Interviewer: The target is a transcriptional regulator from Sphingobacteriaceae.

Target sequence: MQPAVKKSPLLFVTWQHLHILTQQCETTCRLELSRYCSKYGVERLHIYQLCEEYHLTREQLYFHLNM

Starting antibody Fv: VH: EVQLQQSGADLVKPGASVKLSCTASGFTITDVLMHWVKQRPEQGLEWIGRINPAKGRTKYDPKFQGKATITTDTSSNTAYLQLSSLTSEDTAVYYCASSDEYEDAGMDYWGQGTSVTVSS VL: DIQMTQSPASLSASVGETVTITCRASGNIAIFLAWYQQKQGKSPQLLVYSADNLADGVPSRFSGSGSGTQYSLKINSLQPEDFGSYYCQHGFKIPWTFGGGTKLEIK

Structure prediction before any mutation:
Amino acid sequence: MQPAVKKSPLLFVTWQHLHILTQQCETTCRLELSRYCSKYGVERLHIYQLCEEYHLTREQLYFHLNM
Amino acid sequence: EVQLQQSGADLVKPGASVKLSCTASGFTITDVLMHWVKQRPEQGLEWIGRINPAKGRTKYDPKFQGKATITTDTSSNTAYLQLSSLTSEDTAVYYCASSDEYEDAGMDYWGQGTSVTVSS
Amino acid sequence: DIQMTQSPASLSASVGETVTITCRASGNIAIFLAWYQQKQGKSPQLLVYSADNLADGVPSRFSGSGSGTQYSLKINSLQPEDFGSYYCQHGFKIPWTFGGGTKLEIK
Repeated sequence: MQPAVKKSPLLFVTWQHLHILTQQCETTCRLELSRYCSKYGVERLHIYQLCEEYHLTREQLYFHLNM
Repeated sequence: EVQLQQSGADLVKPGASVKLSCTASGFTITDVLMHWVKQRPEQGLEWIGRINPAKGRTKYDPKFQGKATITTDTSSNTAYLQLSSLTSEDTAVYYCASSDEYEDAGMDYWGQGTSVTVSS
Repeated sequence: DIQMTQSPASLSASVGETVTITCRASGNIAIFLAWYQQKQGKSPQLLVYSADNLADGVPSRFSGSGSGTQYSLKINSLQPEDFGSYYCQHGFKIPWTFGGGTKLEIK
């Protein structure tokens, strides 16, 4: 799939997205997000990078986020 | 008039260090990520690393850890690349480049390059 | 590390021809792929970002495509100013890596 280069509505992952997906507290979600950002070497984690981590398609991830 | 102006060519002795500079005009380096790229004669491009000048956060290709140090001086709008313990393998042209922190797919402005020659 | 395999390494073509350069990534890079042009003695210049978006000022005869691990740069109706070297580069995960380059020469 080739997404449009004009930014889609959800491009970057927040700790709240991780809270929805994992049910972990805010502190744990922020630490996990920081760990992913460090792993990919990015300042903000892109949704496609999270898809890679979870082995999910974008559509599957949106389903779990109720989007 | 966005420009990245790099320092001039350097001829250095093995074992020495060199510090290259890259001064931005037309934008503020704290709004972007600053990258350094190596190109050896008749070879391709190698990404060395980058810095987020607003946060001081650096990331390096592991091959350049210990060899390269990227810093900035935000008051002079300048990024630096220091190369230590120089060998003939460090003879190359070094480019600085900038990227948008929101766009992960490319370096949109490049300096003119700085030639470093390590004498044998 | 994700490696970029670029082909061909060199290519001869005439003005007016259409050429295609390819890059294969050793792992998924989603659409985090850029193409650069480097003319002899000059610094690289961004042509395409995010696989298929033209950078500002790039002529429409250039187009990028691909996703996942397979990407292409197509140049329609080659012009004299298009000869030089072309590089792909991924930005999906550190370290960022470049393809080995393609030298496009006048036939």

Designer: Everything said here about structure and binding comes from computational prediction, not measurement.

Interviewer: Numbering each chain sequentially, the first variant is HC Asp104Glu/LC Ile31Trp. What do these positions contact, and what happens?

Designer: HC Asp104 grazes target His46, and LC Ile31 rests against target Tyr48. Predicted affinity decreases. The larger side chains find no new partners, the pose shifts, and LC Ile94 loses contact with target Tyr40. That loss may be the cost, though neither mutation can be singled out. The starting design remains the current lead.

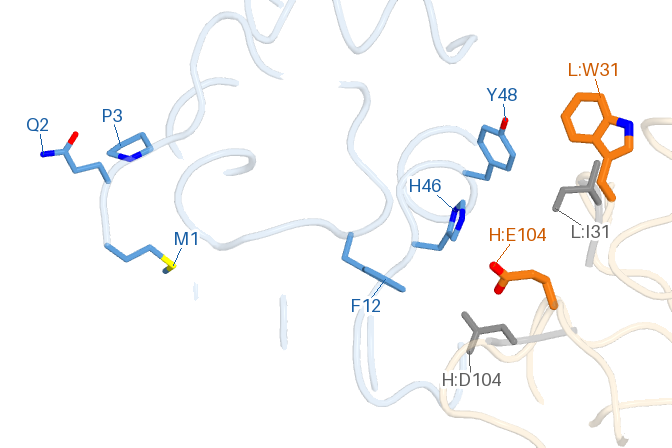
LC Ile31Trp/HC Asp104Glu near target Tyr48 and His46, with old side chains gray, new ones orange and target residues blue. Throughout, dashed lines are the polar contacts of just the one model drawn; only those that persist from model to model count as bonds in the text.

Interviewer: What about HC Arg57Thr/LC Ile94Leu?

Designer: HC Arg57 forms a salt bridge with target Glu43. LC Ile94 touches target Tyr40 and Gly41 and makes a backbone hydrogen bond with Tyr40. This variant comes out behind in the prediction and is dropped. Threonine hardly reaches Glu43, and leucine keeps only the Gly41 contact. Both sites give up a polar interaction, and either loss could be responsible.

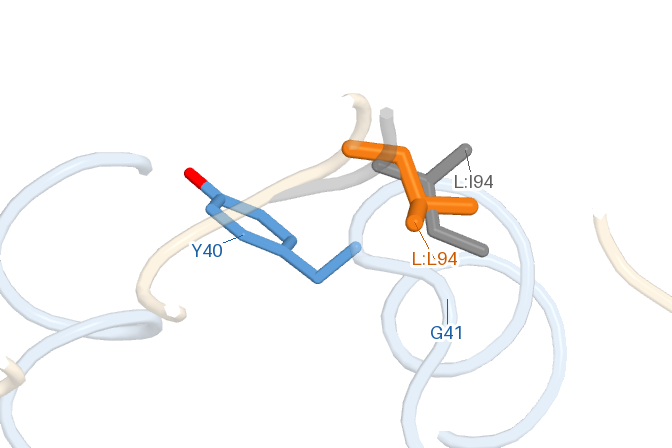
LC Ile94Leu beside target Tyr40 and Gly41.

Interviewer: How does HC Tyr102Gly/LC Tyr49Phe fare?

Designer: HC Tyr102 lies against target Arg44, while LC Tyr49, in the framework, has no stable contact. Predicted binding is essentially unchanged, so the current lead stays. Glycine only brushes target Phe12 and Arg44, and the phenylalanine has no steady partner either. HC Glu101 now meets target Glu43, bringing like charges together. The ring at HC 102 appears dispensable here.

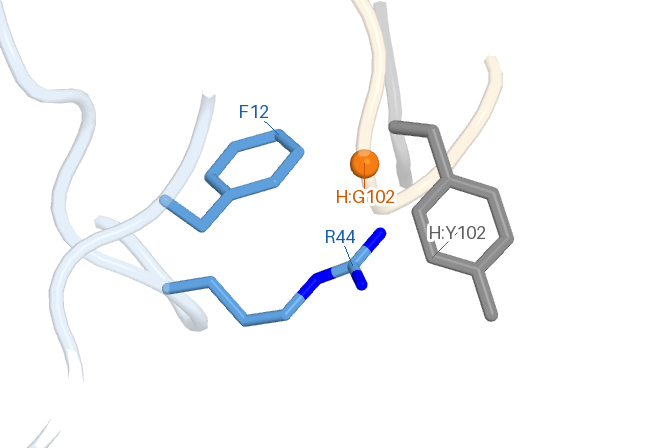
HC Tyr102Gly with target Phe12 and Arg44.

Interviewer: And LC Phe32Leu/LC Ile94Ala?

Designer: LC Phe32 sits against target His46 and Tyr48, and LC Ile94 against target Tyr40 and Gly41. The pair is predicted to improve binding and becomes the current lead. Leucine keeps the His46 contact, and alanine keeps the backbone hydrogen bond to Tyr40. The pose shifts: HC Leu33 reaches target Glu43, HC Glu101 forms a salt bridge with target Arg44, and LC Trp96 meets target Val42, although LC Phe92 leaves Tyr48. Smaller side chains may let the antibody settle more snugly against the target's 41–44 loop.

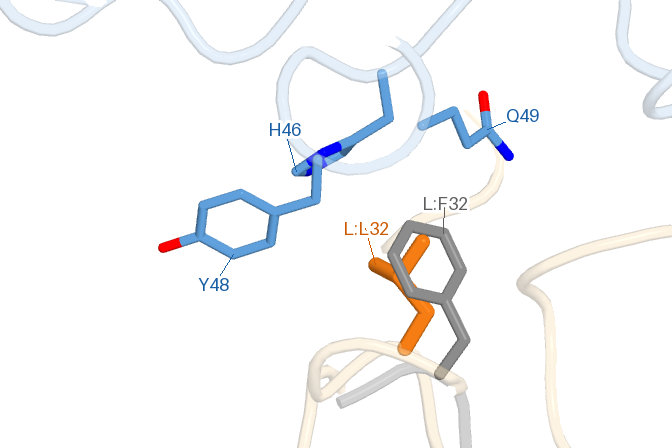
LC Phe32Leu with target His46, Tyr48 and Gln49.

Interviewer: What does HC Tyr102Arg/HC Glu103Met do?

Designer: In the current lead, HC Tyr102 touches target Phe12 and Arg44. HC Glu103 contacts target Val42 and hydrogen-bonds to the backbone of target Glu43. Predicted binding is reduced, and neither mutation is kept. Arginine lies against target Val5 and Phe12, methionine finds no lasting partner, and HC Leu33 loses Glu43. Methionine cannot replace the carboxylate's hydrogen bond, which plausibly loosens the hold on this loop.

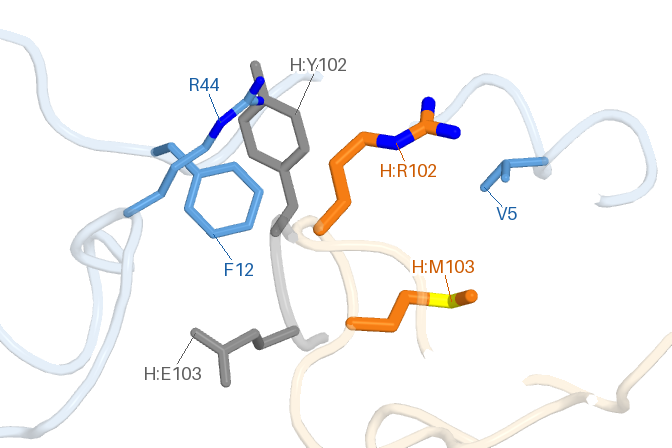
HC Tyr102Arg/HC Glu103Met near target Val5, Phe12 and Arg44, with the old binder laid onto the new pose.

Interviewer: What happens with HC Gly106Phe/LC Ile31Trp?

Designer: HC Gly106 has no steady contact, and LC Ile31 touches only target Tyr48. Predicted affinity increases, making this the current lead. The tryptophan spreads across target Tyr48, Cys51, Thr57 and Arg58, while the phenylalanine stays out of steady contact. In the shifted pose, HC Asp104 hydrogen-bonds to the backbone of target Glu43 and Arg44 and takes over the Arg44 salt bridge from HC Glu101. HC Lys59 loses target Gly41, and HC Tyr102 loses target Phe12.

Interviewer: Why would tryptophan behave differently than in the first variant?

Designer: There it reached only Tyr48. The smaller residues at LC 32 and 94 may now allow a pose in which the broad ring covers more surface. Its companion mutation differs too, and Phe106 could be reshaping the HC loop, so the credit cannot be divided.

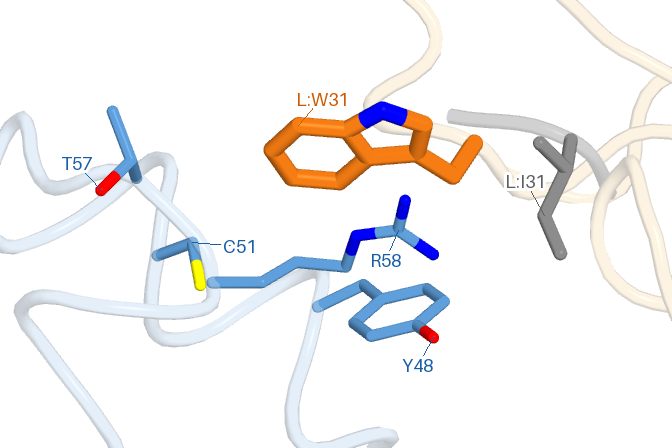
LC Ile31Trp with target Tyr48, Cys51, Thr57 and Arg58.

Interviewer: What comes of LC Trp31Ile/LC Ala94Ile?

Designer: LC Trp31 covers that patch around target Tyr48, and LC Ala94 touches target Gly41 and bonds to the backbone of target Tyr40. Restoring both isoleucines is predicted to impair binding, so the current lead stands. Ile31 reaches only Tyr48, while Ile94 keeps the backbone bond and adds packing with Tyr40. The pose moves, and HC Asp104 gives up its bonds to target Arg44, though HC Glu101 and Tyr102 regain that residue. The smaller footprint at LC 31 is a likely contributor.

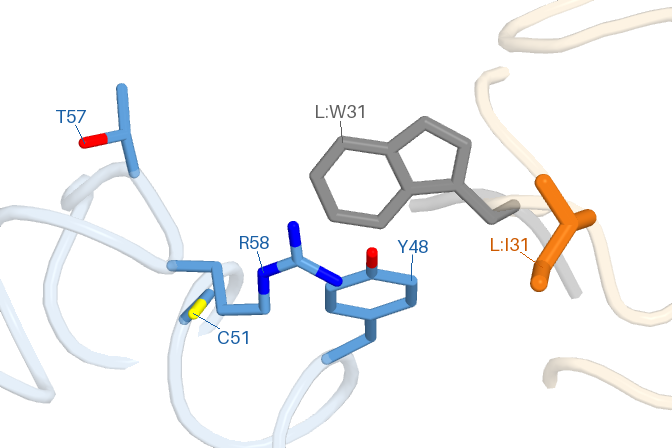
LC Trp31Ile with target Tyr48, Cys51, Thr57 and Arg58.

Interviewer: How about HC Arg57Asn/HC Tyr102Ser?

Designer: HC Arg57 has its salt bridge to target Glu43, and HC Tyr102 now only skims target Leu11 and Phe12. The variant comes out about level in the prediction and is not adopted. Asparagine hydrogen-bonds to Glu43, and serine lightly touches target Lys6, Lys7, Phe12 and His46. As the pose shifts, HC Asp108 and LC Leu46 pick up Lys6, and HC Arg50 trades its hydrogen bond to target Gly41 for packing against Glu43. A neutral donor may suffice at HC 57 if it reaches Glu43, which threonine scarcely did.

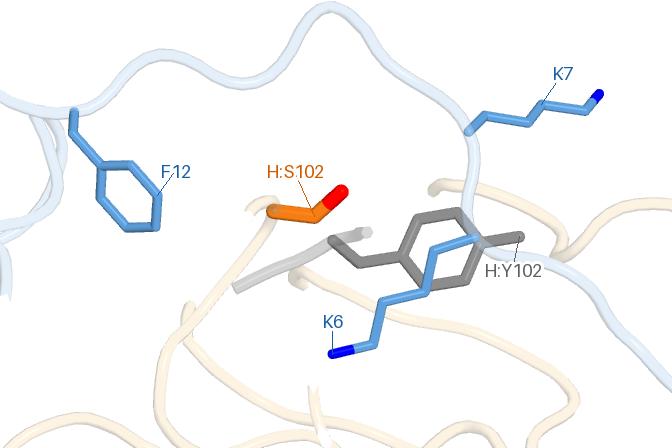
HC Tyr102Ser near target Lys6, Lys7 and Phe12, with the old binder laid onto the new pose.

Interviewer: What is the effect of LC Ser50Asp/LC Asp52Asn?

Designer: LC Ser50 makes glancing contact with target His46 and Tyr48, and LC Asp52 forms a salt bridge with target Arg58. Predicted affinity holds roughly steady, and the current lead is retained. Asp50 gains a hydrogen bond to His46, but Asn52 has no stable partner, and LC Trp31 slips off target Cys51 and Thr57. The gain and the losses may cancel.

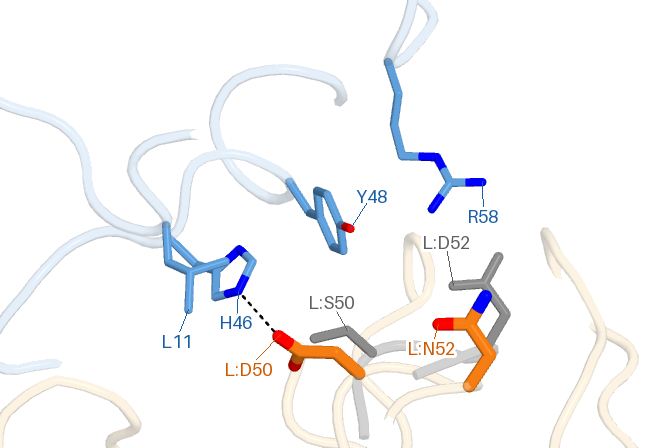
LC Ser50Asp/LC Asp52Asn with target His46, Tyr48 and Arg58.

Interviewer: And LC Leu32Phe/LC Ala94Ile?

Designer: LC Leu32 nestles against target His46, Tyr48 and Gln49, and LC Ala94 sits by target Tyr40 and Gly41. With the original residues back, predicted affinity decreases, so both mutations are discarded. Phenylalanine misses Gln49, while isoleucine keeps the backbone bond and adds packing with Tyr40. The shifted pose gains some contacts, including LC Phe92 with Tyr48, but HC Asp104 loses its bonds to target Arg44, and LC Trp31 loses target Cys51. Bulk at these two sites seems to hold the antibody in a less favorable position.

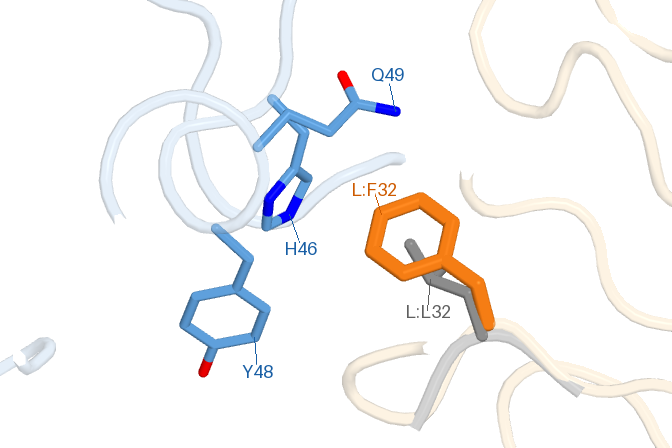
LC Leu32Phe beside target His46, Tyr48 and Gln49, with the old binder laid onto the new pose.

Interviewer: Where does LC Ala30Trp/LC Phe92Ser land?

Designer: LC Ala30 touches target Tyr48. LC Phe92 lies across target Tyr40, Gln49 and Glu52, with a backbone hydrogen bond to Gln49. The variant falls far behind in the prediction and is set aside. Trp30 contacts target Cys51, Glu52 and His55 instead of Tyr48. Serine makes only a hydrogen bond to Glu52, and LC Asn28 loses its own bond to that residue. Removing a well-seated aromatic ring is probably costly, though the bulky tryptophan may also interfere.

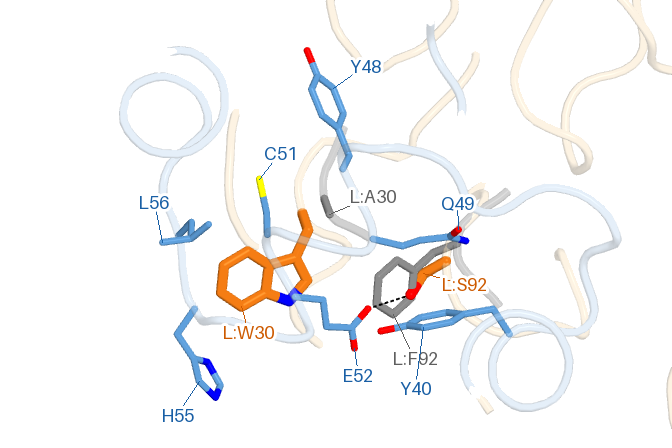
LC Phe92Ser/LC Ala30Trp among target Tyr40, Tyr48, Gln49, Cys51, Glu52 and His55.

Interviewer: What about HC Asp104Leu/LC Asn28Tyr?

Designer: HC Asp104 lies along target Val42, Glu43 and Arg44, with hydrogen bonds to that backbone and a salt bridge to Arg44. LC Asn28 hydrogen-bonds to target Glu52. Predicted binding is sharply reduced, leaving the current lead in place. Leucine touches the same stretch plus target Phe12, and tyrosine rests against Glu52, but those polar bonds are gone. Packing alone seems a poor substitute beside charged side chains and exposed backbone.

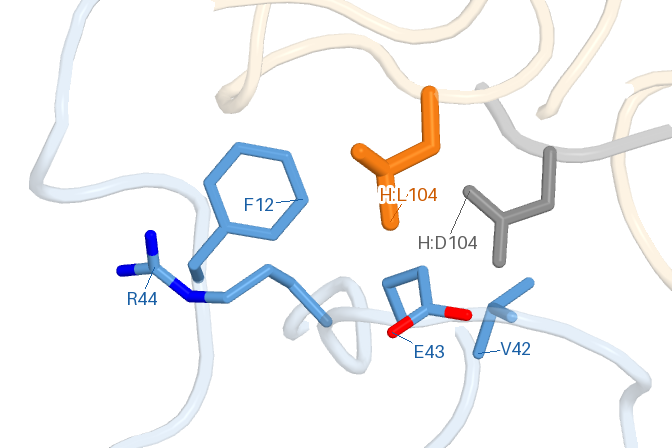
HC Asp104Leu with target Phe12, Val42, Glu43 and Arg44.

Interviewer: How does HC Glu103Asp/HC Phe106Asn do?

Designer: HC Glu103 by now only grazes target Phe12, Arg44 and His46, and HC Phe106 has no stable contact. Predicted binding is improved, and this becomes the current lead. Asp103 forms a salt bridge with target Lys7 and sits against Phe12, while Asn106 brushes Lys7. HC Glu1 meets target Met1, HC Arg50 gains packing with target Glu43, and the Arg44 salt bridge passes from HC Asp104 back to HC Glu101. The shorter acid may place its charge better for Lys7, and replacing an unengaged hydrophobic ring could also help.

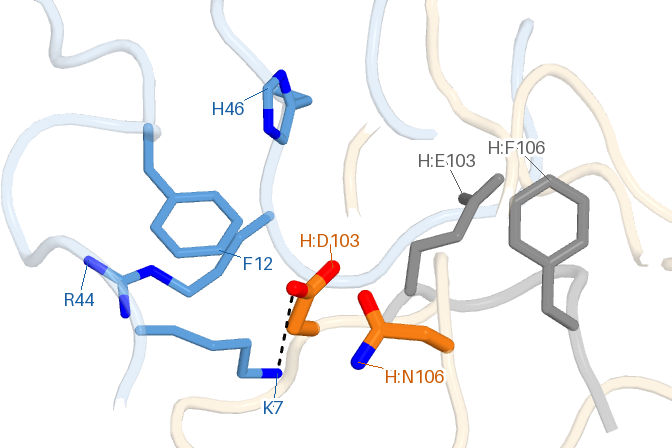
HC Glu103Asp/HC Phe106Asn with target Lys7, Phe12, Arg44 and His46.

Interviewer: What happens with LC Trp31Ile/LC Lys93Gly?

Designer: LC Trp31 spans target Tyr48, Cys51, Thr57 and Arg58, and LC Lys93 leans on target Tyr40. Predicted affinity decreases steeply, and the variant is not kept. Isoleucine again reaches only Tyr48, and glycine hardly contacts Tyr40. HC Glu1, Tyr109 and Trp110 also lose contacts with the target's N-terminus. Thinner packing at both LC sites probably contributes, and glycine may make its loop more flexible.

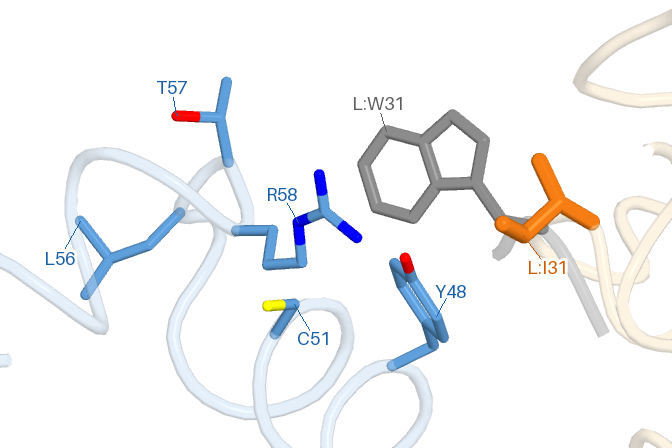
LC Trp31Ile against target Tyr48, Cys51, Thr57 and Arg58.

Interviewer: And HC Asp103Arg/LC Leu32Tyr?

Designer: HC Asp103 pairs with target Lys7 and touches target Phe12, while LC Leu32 fits against target His46, Tyr48 and Gln49. The combination is predicted to impair binding severely and is dropped. The modelled arrangement is too uncertain for contacts to explain the result. On chemical grounds, arginine could repel Lys7, and tyrosine could crowd the space that leucine occupies.

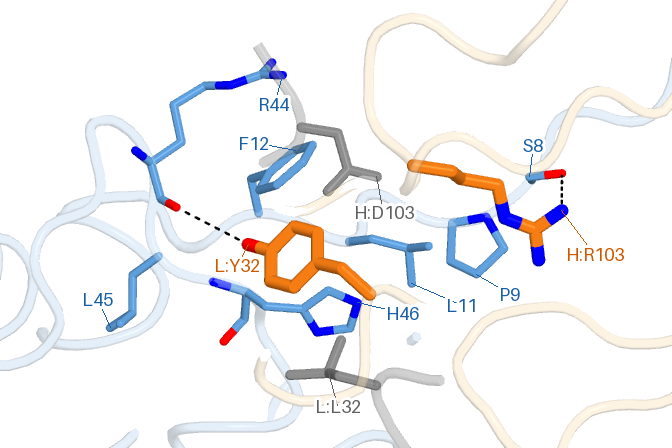
LC Leu32Tyr/HC Asp103Arg with target Phe12, Arg44 and His46.

Interviewer: Which design is best overall?

Designer: The current lead, which carries HC Glu103Asp/HC Gly106Asn/LC Ile31Trp/LC Phe32Leu/LC Ile94Ala relative to the start. It comes out far ahead of the starting design in the prediction, with a confidently modelled interface.

Final sequence: VH: EVQLQQSGADLVKPGASVKLSCTASGFTITDVLMHWVKQRPEQGLEWIGRINPAKGRTKYDPKFQGKATITTDTSSNTAYLQLSSLTSEDTAVYYCASSDEYDDANMDYWGQGTSVTVSS VL: DIQMTQSPASLSASVGETVTITCRASGNIAWLLAWYQQKQGKSPQLLVYSADNLADGVPSRFSGSGSGTQYSLKINSLQPEDFGSYYCQHGFKAPWTFGGGTKLEIK

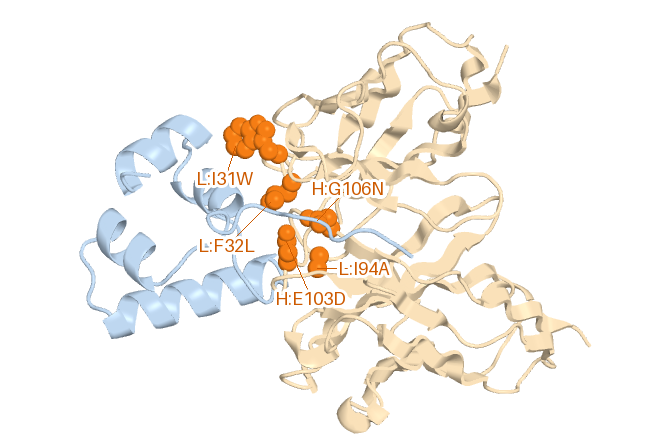
The final complex, with the target pale blue, the binder pale orange and side chains that differ from the start as orange spheres.

Interviewer: So what does this target want from a binder?

Designer: The predictions favor polar partners for its charged loop residues. Target Glu43 takes hydrogen-bond donors at HC Arg50, Asn52 and Arg57. Acids at HC 101, 103, 104 and 108 serve target Arg44, Lys7 and the Glu43 backbone, while HC Tyr109 lies along the target's N-terminus. HC 102 appears to tolerate small residues.

Around target Tyr40 and Tyr48, they favor aromatic rings at LC 31 and 92, with compact neighbors: leucine at LC 32 and alanine at LC 94, its backbone bonded to Tyr40. LC Lys93 adds packing against Tyr40, and LC Asn28 supplies a hydrogen bond to target Glu52.

They disfavor bulk at LC 32 and 94, shrinking LC 31, 92 or 93, and replacing the acids at HC 103 and 104 with hydrophobic or positive side chains. Because the mutations come in pairs, each single-position preference remains an inference.